# Review of a minibinder against an Erysipelothrix SMI1/KNR4 family protein

A histidine on a target loop stood out in this site, with a tyrosine, a phenylalanine and a glutamate of the starting binder gathered around it. The target was an SMI1/KNR4 family protein from Erysipelothrix, and the binder was a 63-residue minibinder. All structures and binding outcomes here were computed, and none was measured.

Target sequence: MKSNYKKLIANLTNKGIIFAEGMSEYDFKIIEDKLNVIFPSQLKEFLSCGVPISKGFYNWKDLSNQNIEQIKQMIERPFLDILKEIENENYWCENWGEKPNDLEKAIKIYNSEYERAPKIIPFYSHRYIVGVANDKNMKILSIAGSDIICYSDNLESYLQIEFKIKEFDNSADCKNIPFWSNLIYD

Starting binder sequence: MPITREELLEIAQAWFRRHPEYAEPFPDPESQMREITIRALAKARRGRNEYAQELAARIEASQ

Here is the predicted structure of the unmutated complex.
């Protein structure tokens, strides 16, 4: 696993991505505390080998208030964008039950559904990795409000495809992720 | 009729111009086109939007 990520980083470097030194366990503890997140194992292992700092990536070692606030905004963006669609565009996922006529009740149901959902963490642009323990369900999503797509089955495959190391084959399957699968496929 | 690669690229760039919060960063226009292709096919599977379904059908015909 780690040797695969070192090879991946070499390939990404050849594509022009700039890497800082990998994160230590101490680095992870600090940033996880500040952001109130738990890094999924694939992302943690990748970042322990090197931190991509090129445009679009998140500098997880930059503890400045400005950087932390920007990352927090991107973590919360899917929640807030879907909330706006519920409020302004009558968006509703069938799997949440019947949409209440009362907007306050609809928002309360949505908040509860989102709160119970597996957490997601952005790692490149509006690409998110799903924070689940089962490695097979640690999928990569592209999230534009309720317009959510299953981009890749894992972090390595995503990065290879995005940066032209590997051809896209549209084979990813995100069917077994609570909450998120319903938005992707519903 | 199948969509051409040039048409798909223009559609992708137009979509991201209308949605600037999602337009950057992408490493190149092929990445943008790939995202639009995936979104269009996903929407076609859900049967929700006639415009998206027509676009998806033209994209599928080109694949």
């Amino acid at each position: 696993m780690k040797s695969n990520y070192k090879k991946l980083i070499a390939n990404l470097t050849n594509k022009g991505i700039i890497f800082a030194e990998g994160m230590s366990e101490y680095d992870f503890k600090i940033i996880e505390d500040k952001l109130n997140v738990i890094f999924p194992s694939q992302l943690k292992e990748f970042l322990s080998c090197g931190v991509p700092i090129s445009k679009g990536f998140y500098n997880w070692k930059d503890l400045s208030n400005q950087n932390i606030e920007q990352i927090k905004q991107m973590i919360e963006r899917p929640f807030l964008d879907i909330l706006k669609e519920i409020e302004n565009e009558n968006y509703w996922c069938e799997n949440w039950g019947e949409k209440p006529n009362d907007l306050e009740k609809a928002i309360k149901i949505y908040n509860s559904e989102y709160e119970r959902a597996p957490k997601i963490i952005p790692f490149y642009s509006h690409r998110y990795i799903v924070g689940v323990a089962n490695d097979k369900n640690m999928k990569i999503l592209s999230i534009a409000g309720s317009d959510i797509i299953c981009y890749s089955d894992n972090l390595e495959s995503y990065l290879q495809i995005e940066f032209k190391i590997k051809e896209f084959d549209n084979s990813a399957d995100c069917k077994n992720i609570p909450f998120w699968s319903n938005l992707i496929y519903d | 009729m199948p969509i051409t690669r040039e048409e798909l690229l223009e559609i992708a760039q137009a979509w991201f111009r209308r949605h600037p919060e999602y337009a950057e960063p992408f490493p190149d226009p092929e990445s943008q086109m790939r995202e639009i292709t995936i979104r269009a096919l996903a929407k076609a599977r859900r049967g929700r939007n006639e415009y998206a379904q027509e676009l998806a059908a033209r994209i599928e015909a080109s694949q």

Each trial changed the template, meaning the best design up to that point, and was compared with it.

## Trial 1: Arg39→Lys

Binder Arg39, in the second helix, formed a salt bridge with target Asp147, hydrogen-bonded to that residue's backbone and to Ser142, and lay against Ile149. With lysine there, predicted binding was essentially unchanged, and the template stood. Lysine kept the salt bridge and the Ile149 contact but lost the hydrogen bonds, which suggested that they added little.

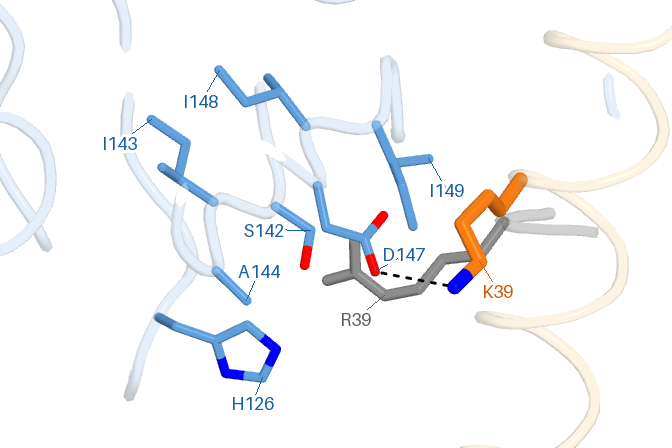
Arg39→Lys, with the old side chain in gray, the new one in orange, and target residues including Ser142, Asp147 and Ile149 in blue. Each close-up shows one of several predicted models, with close polar atoms joined by dashes; some don't hold up in repeat predictions, and the text doesn't count them.

## Trial 2: Tyr22→Thr and Glu35→Ser

Tyr22, in the binder's loop, rested on target Arg77, His126 and Ala144 and hydrogen-bonded to Asp81 and the Gly145 backbone. Binder Glu35, in the second helix, paired with target Arg127 and hydrogen-bonded to His126 and Ser142. Shortening both reduced predicted binding, and the pair was dropped. No reliable pose emerged. Lost support around target His126 was a plausible cause, but neither change was tested alone.

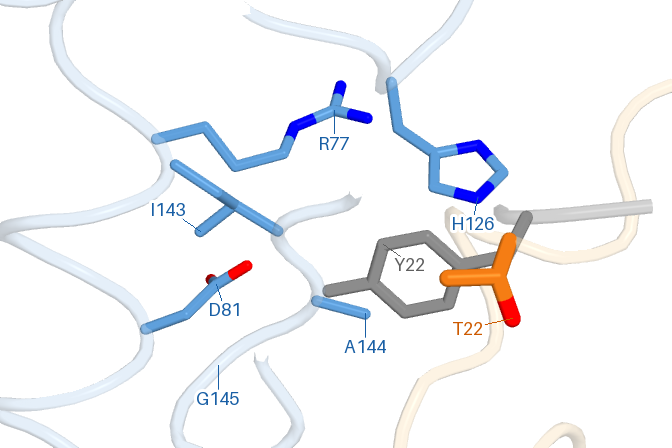
Tyr22→Thr beside target Arg77, Asp81, His126 and Ala144.

## Trial 3: Arg39→Gly

This change removed the binder side chain that reached target Ser142, Asp147 and Ile149. It was predicted to be tolerated, though it did not replace the template. Glycine only grazed Ile149, so even the salt bridge appeared dispensable in this design.

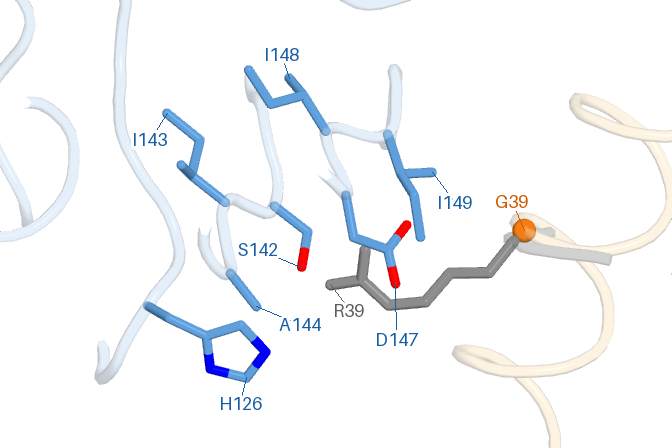
Arg39→Gly with target Ser142, Asp147 and Ile149.

## Trial 4: Asp28→Trp

Asp28, in the binder's loop, made a salt bridge with target Lys164. Predicted affinity decreased with tryptophan, so aspartate stayed. The variant could not be placed with confidence, leaving it unclear whether the lost charge or the added bulk was responsible.

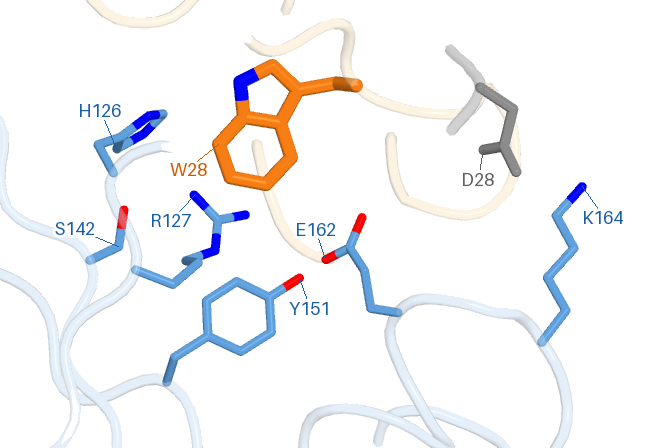
Asp28→Trp laid onto the earlier design's pose, near target Glu162 and Lys164.

## Trial 5: Glu24→Asp

The binder's loop residue Glu24 paired with target Lys55. The shorter acid left predicted binding about the same and was not adopted. Asp24 instead formed a salt bridge with target Arg127 and a hydrogen bond with Ser125, while sitting near the negative Glu162. These gains and losses may have cancelled.

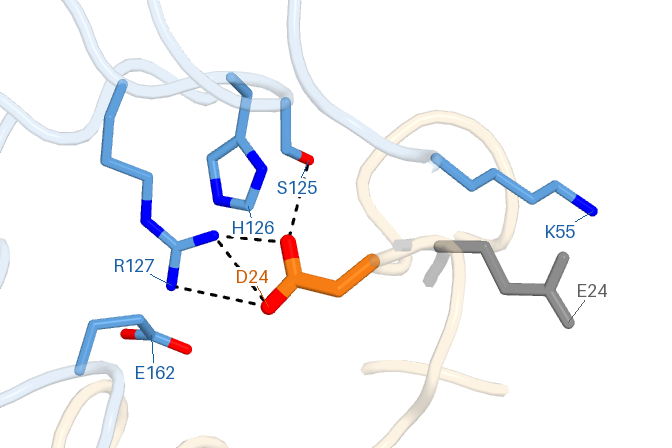
Glu24→Asp among target Lys55, Ser125, Arg127 and Glu162.

## Trial 6: Glu24→His

Histidine replaced the same binder glutamate, the partner of target Lys55. Predicted affinity held roughly level, and the template was retained. His24 hydrogen-bonded to target Arg127. Together with the aspartate variant, this implied that position 24 did not need its bridge to Lys55.

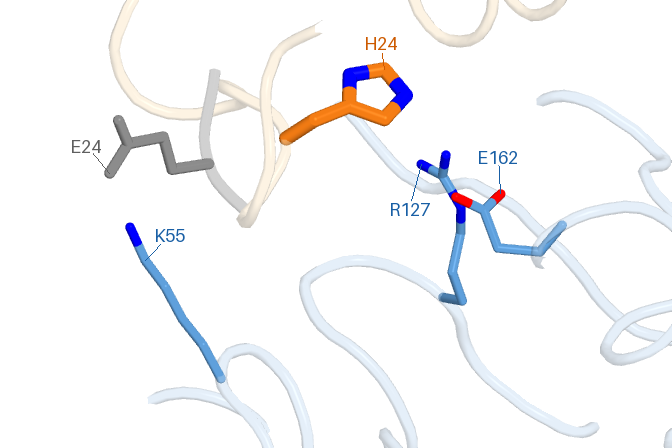
Glu24→His with target Lys55, Arg127 and Glu162.

## Trial 7: Lys43→Glu and Arg48→Pro

Binder Lys43, in the second helix, formed a salt bridge with target Asp147, while binder Arg48, in the following loop, had no lasting contact. The combination was predicted to be damaging and was discarded. The model gave no dependable pose. Repulsion from Asp147 or a backbone constrained by proline could each have contributed.

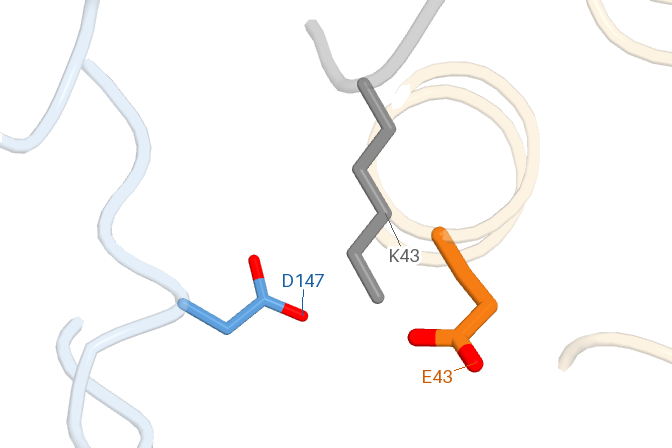
Lys43→Glu laid onto the earlier design's pose, beside target Asp147.

## Trial 8: Pro27→Asp

Pro27, in the binder's loop, sat against target Tyr124, Glu162 and Phe163. With aspartate, predicted binding was greatly improved, and this design became the template.

Asp27 formed a salt bridge with target Lys55, and contacts shifted elsewhere. Binder Trp15 met target His126. Binder Tyr22 gained contact with target Met74 and bonded through its own backbone to Ser125, while losing its hydrogen bonds to Asp81 and Gly145. The benefit may have come from the new charge pair, from a loop able to resettle without proline's rigid ring, or from both.

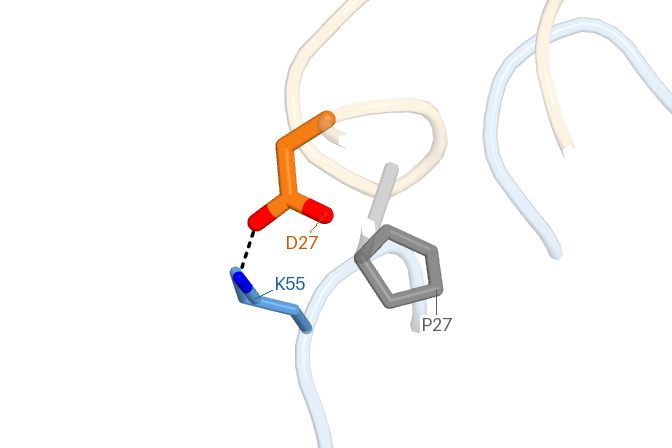
Pro27→Asp beside target Lys55, with the old binder laid onto the new pose.

## Trial 9: Phe26→Leu and Arg48→Phe

Both changes fell in binder loops, where Phe26 leaned on target His126 and Arg48 just brushed target Asp186. Predicted affinity decreased sharply, and neither was kept. Leu26 lay against target Tyr124 instead, and Phe48 found no stable partner. Binder Trp15 lost its contacts with target His126 and Asp147, and binder Tyr22 left target Met74. The ring at position 26 may have organized this region, although the trial did not separate the two changes.

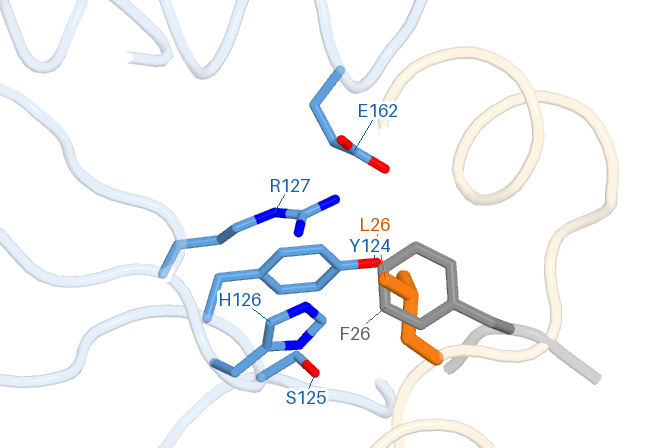
Phe26→Leu near target Tyr124, His126 and Arg127.

## Trial 10: Leu41→Phe

Binder Leu41, in the second helix, hydrogen-bonded through its backbone to target Asn170. Phenylalanine was predicted to be tolerated, and the template remained as it was. The bond persisted, as might be expected of a contact that did not involve the binder's side chain.

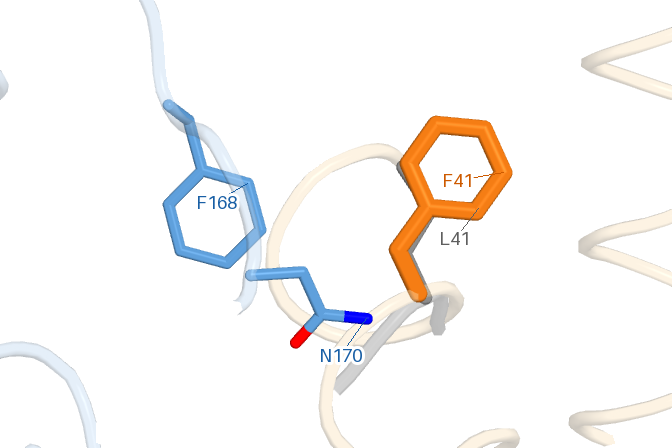
Leu41→Phe with target Phe168 and Asn170.

## Trial 11: Trp15→Phe

Trp15, in the binder's first helix, touched target His126 and Ala144 and hydrogen-bonded to Asp147. The smaller ring was predicted to be advantageous and was carried forward. Phe15 retained only the Ala144 contact, but binder Glu21 reached target Met74, and binder Tyr22 met target Ser125 and hydrogen-bonded to Tyr128. Phenylalanine's own contacts did not explain the gain; less bulk perhaps let the neighboring loop fit better.

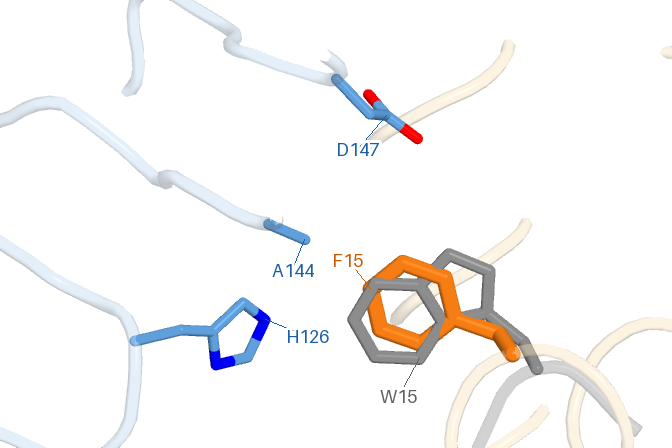
Trp15→Phe with target His126, Ala144 and Asp147.

## Trial 12: Lys43→Glu

This time the charge at binder position 43 was reversed alone. The lysine had bridged to target Asp147 and rested on Ile149. Predicted binding was strongly reduced, so lysine stayed. Glu43 still touched Ile149 but put a negative charge beside Asp147. Exchanging attraction for repulsion was the likely cause, and new contacts from binder Arg46 to target Ile148 and Ile184 did not compensate.

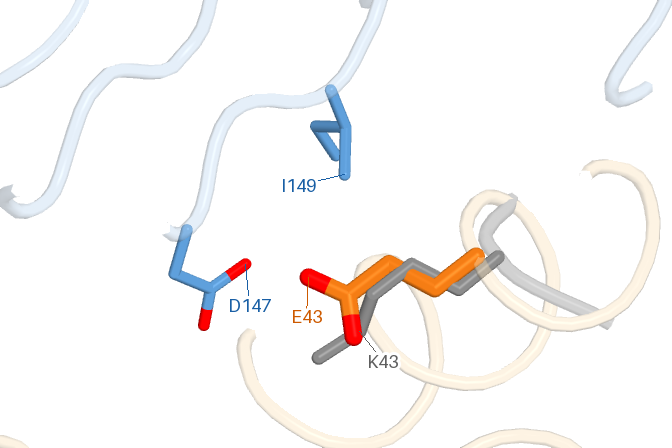
Lys43→Glu beside target Asp147 and Ile149.

## Trial 13: Arg39→Ala and Leu41→Met

Binder Arg39 engaged target Ser142, Asp147 and Ile149, close to the positive Arg127. Binder Leu41 touched target Phe168 and kept its backbone bond to Asn170. Predicted affinity decreased when both were changed, and the template stood. Ala39 made only glancing contact with Ile149, whereas Met41 preserved leucine's contacts.

Losing arginine was not a sufficient explanation, since glycine had been tolerated there earlier. The newer template may have depended more on Arg39, or methionine may have carried a cost that the contacts did not show.

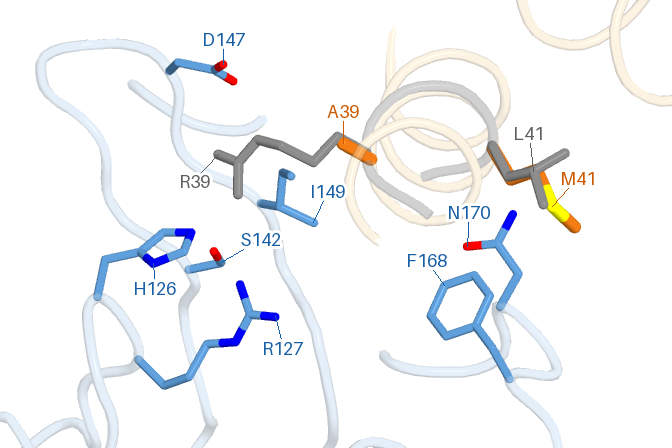
Arg39→Ala and Leu41→Met with target Ser142, Asp147, Ile149, Phe168 and Asn170.

## Trial 14: Arg48→Lys

In this template, the binder's loop residue Arg48 hydrogen-bonded to the backbone of target Tyr185 and lay against Asp186. Predicted binding was effectively unchanged by lysine, which was not retained. Lys48 made no persistent target contact, suggesting that these peripheral interactions were worth little.

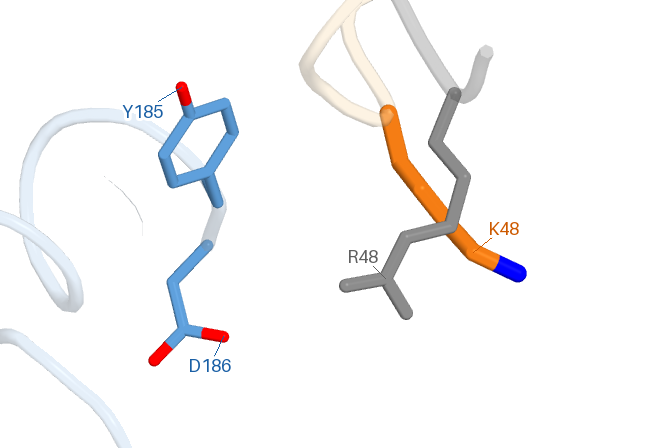
Arg48→Lys near target Tyr185 and Asp186.

## Trial 15: Arg34→Glu

Binder Arg34, in the second helix, hydrogen-bonded to the backbones of target Ile161 and Glu162 while lying against the positive Lys164. Reversing its charge was predicted to be tolerated, and the template kept arginine. Glu34 formed a salt bridge with Lys164, which plausibly made up for the lost hydrogen bonds.

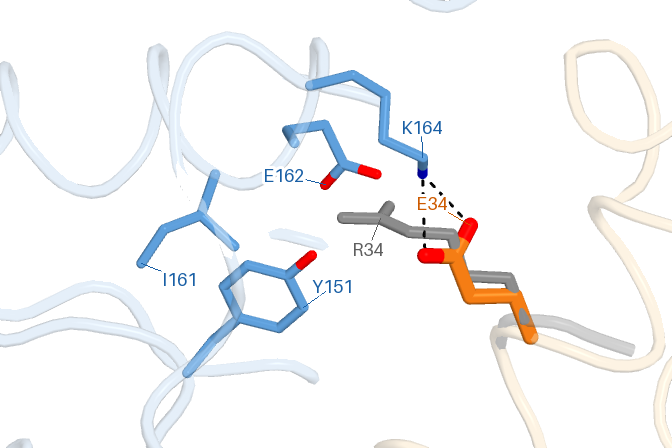
Arg34→Glu with target Ile161, Glu162 and Lys164.

## Trial 16: Arg18→Lys and Arg46→Tyr

Arg18, in the binder's first helix, had no consistent target contact. Binder Arg46, just past the second helix, touched target Tyr185 and hydrogen-bonded to the Ala172 backbone. Predicted affinity increased, and both changes entered the template.

Tyr46 settled against target Ile149, Ile184 and Tyr185 and hydrogen-bonded to the Cys150 backbone, while binder Arg45 gained a hydrogen bond to target Asn170. An aromatic ring with a hydroxyl suited this nonpolar patch and its accessible backbone. Because Lys18 still had no regular partner, tyrosine was the likelier contributor, but no variant isolated it.

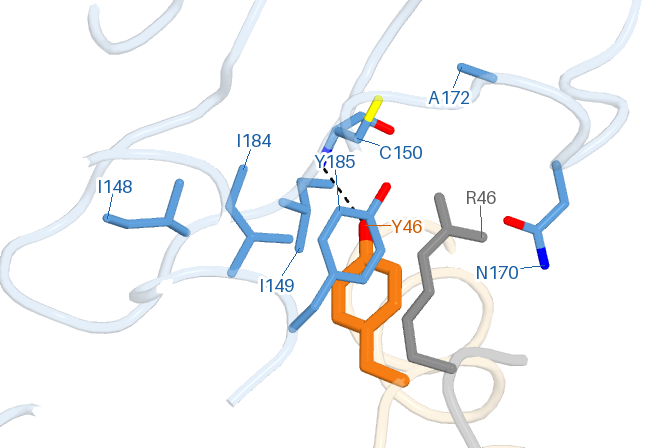
Arg46→Tyr among target Ile149, Cys150, Ile184 and Tyr185.

## The design with Trp15→Phe, Arg18→Lys, Pro27→Asp and Arg46→Tyr

The best design overall carried these four changes. Its predicted binding was greatly improved over the start, and its interface was modelled with confidence.

Final binder sequence: MPITREELLEIAQAFFRKHPEYAEPFDDPESQMREITIRALAKARYGRNEYAQELAARIEASQ

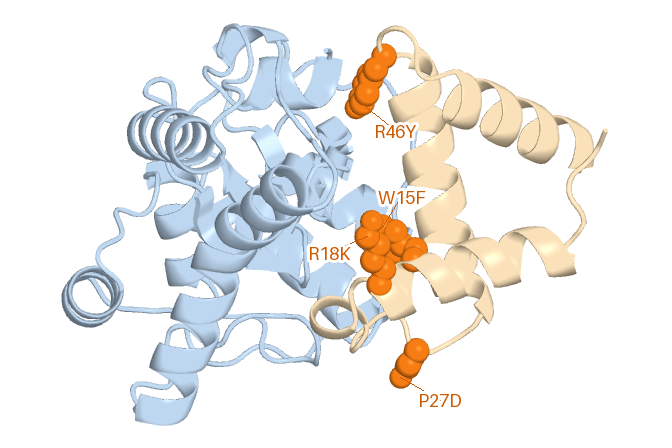
The whole final complex, with the target in pale blue, the binder in pale orange and the side chains that differ from the start as orange spheres.

## What the predictions favored

The clearest preferences involved complementary charges: aspartate in place of proline at binder position 27, facing target Lys55, and lysine at 43, facing target Asp147. The predictions also favored phenylalanine over tryptophan at binder position 15, against target Ala144.

Other preferences rested on paired changes and were less certain. They pointed to keeping the binder's aromatic Tyr22 and Phe26 around target His126, an acid at 35 beside target Arg127, and tyrosine at 46 on the target's Ile149, Ile184 and Tyr185 patch.

Binder positions 24, 34, 39, 41 and 48 accepted the single changes tried, so a modelled salt bridge or hydrogen bond did not always mark an essential residue. Changing 39 and 41 together, to alanine and methionine, nevertheless reduced predicted binding. The predictions also argued against tryptophan at binder position 28, against shortening 22 and 35 together, and especially against the Leu26 and Phe48 combination or an acid at 43 next to target Asp147.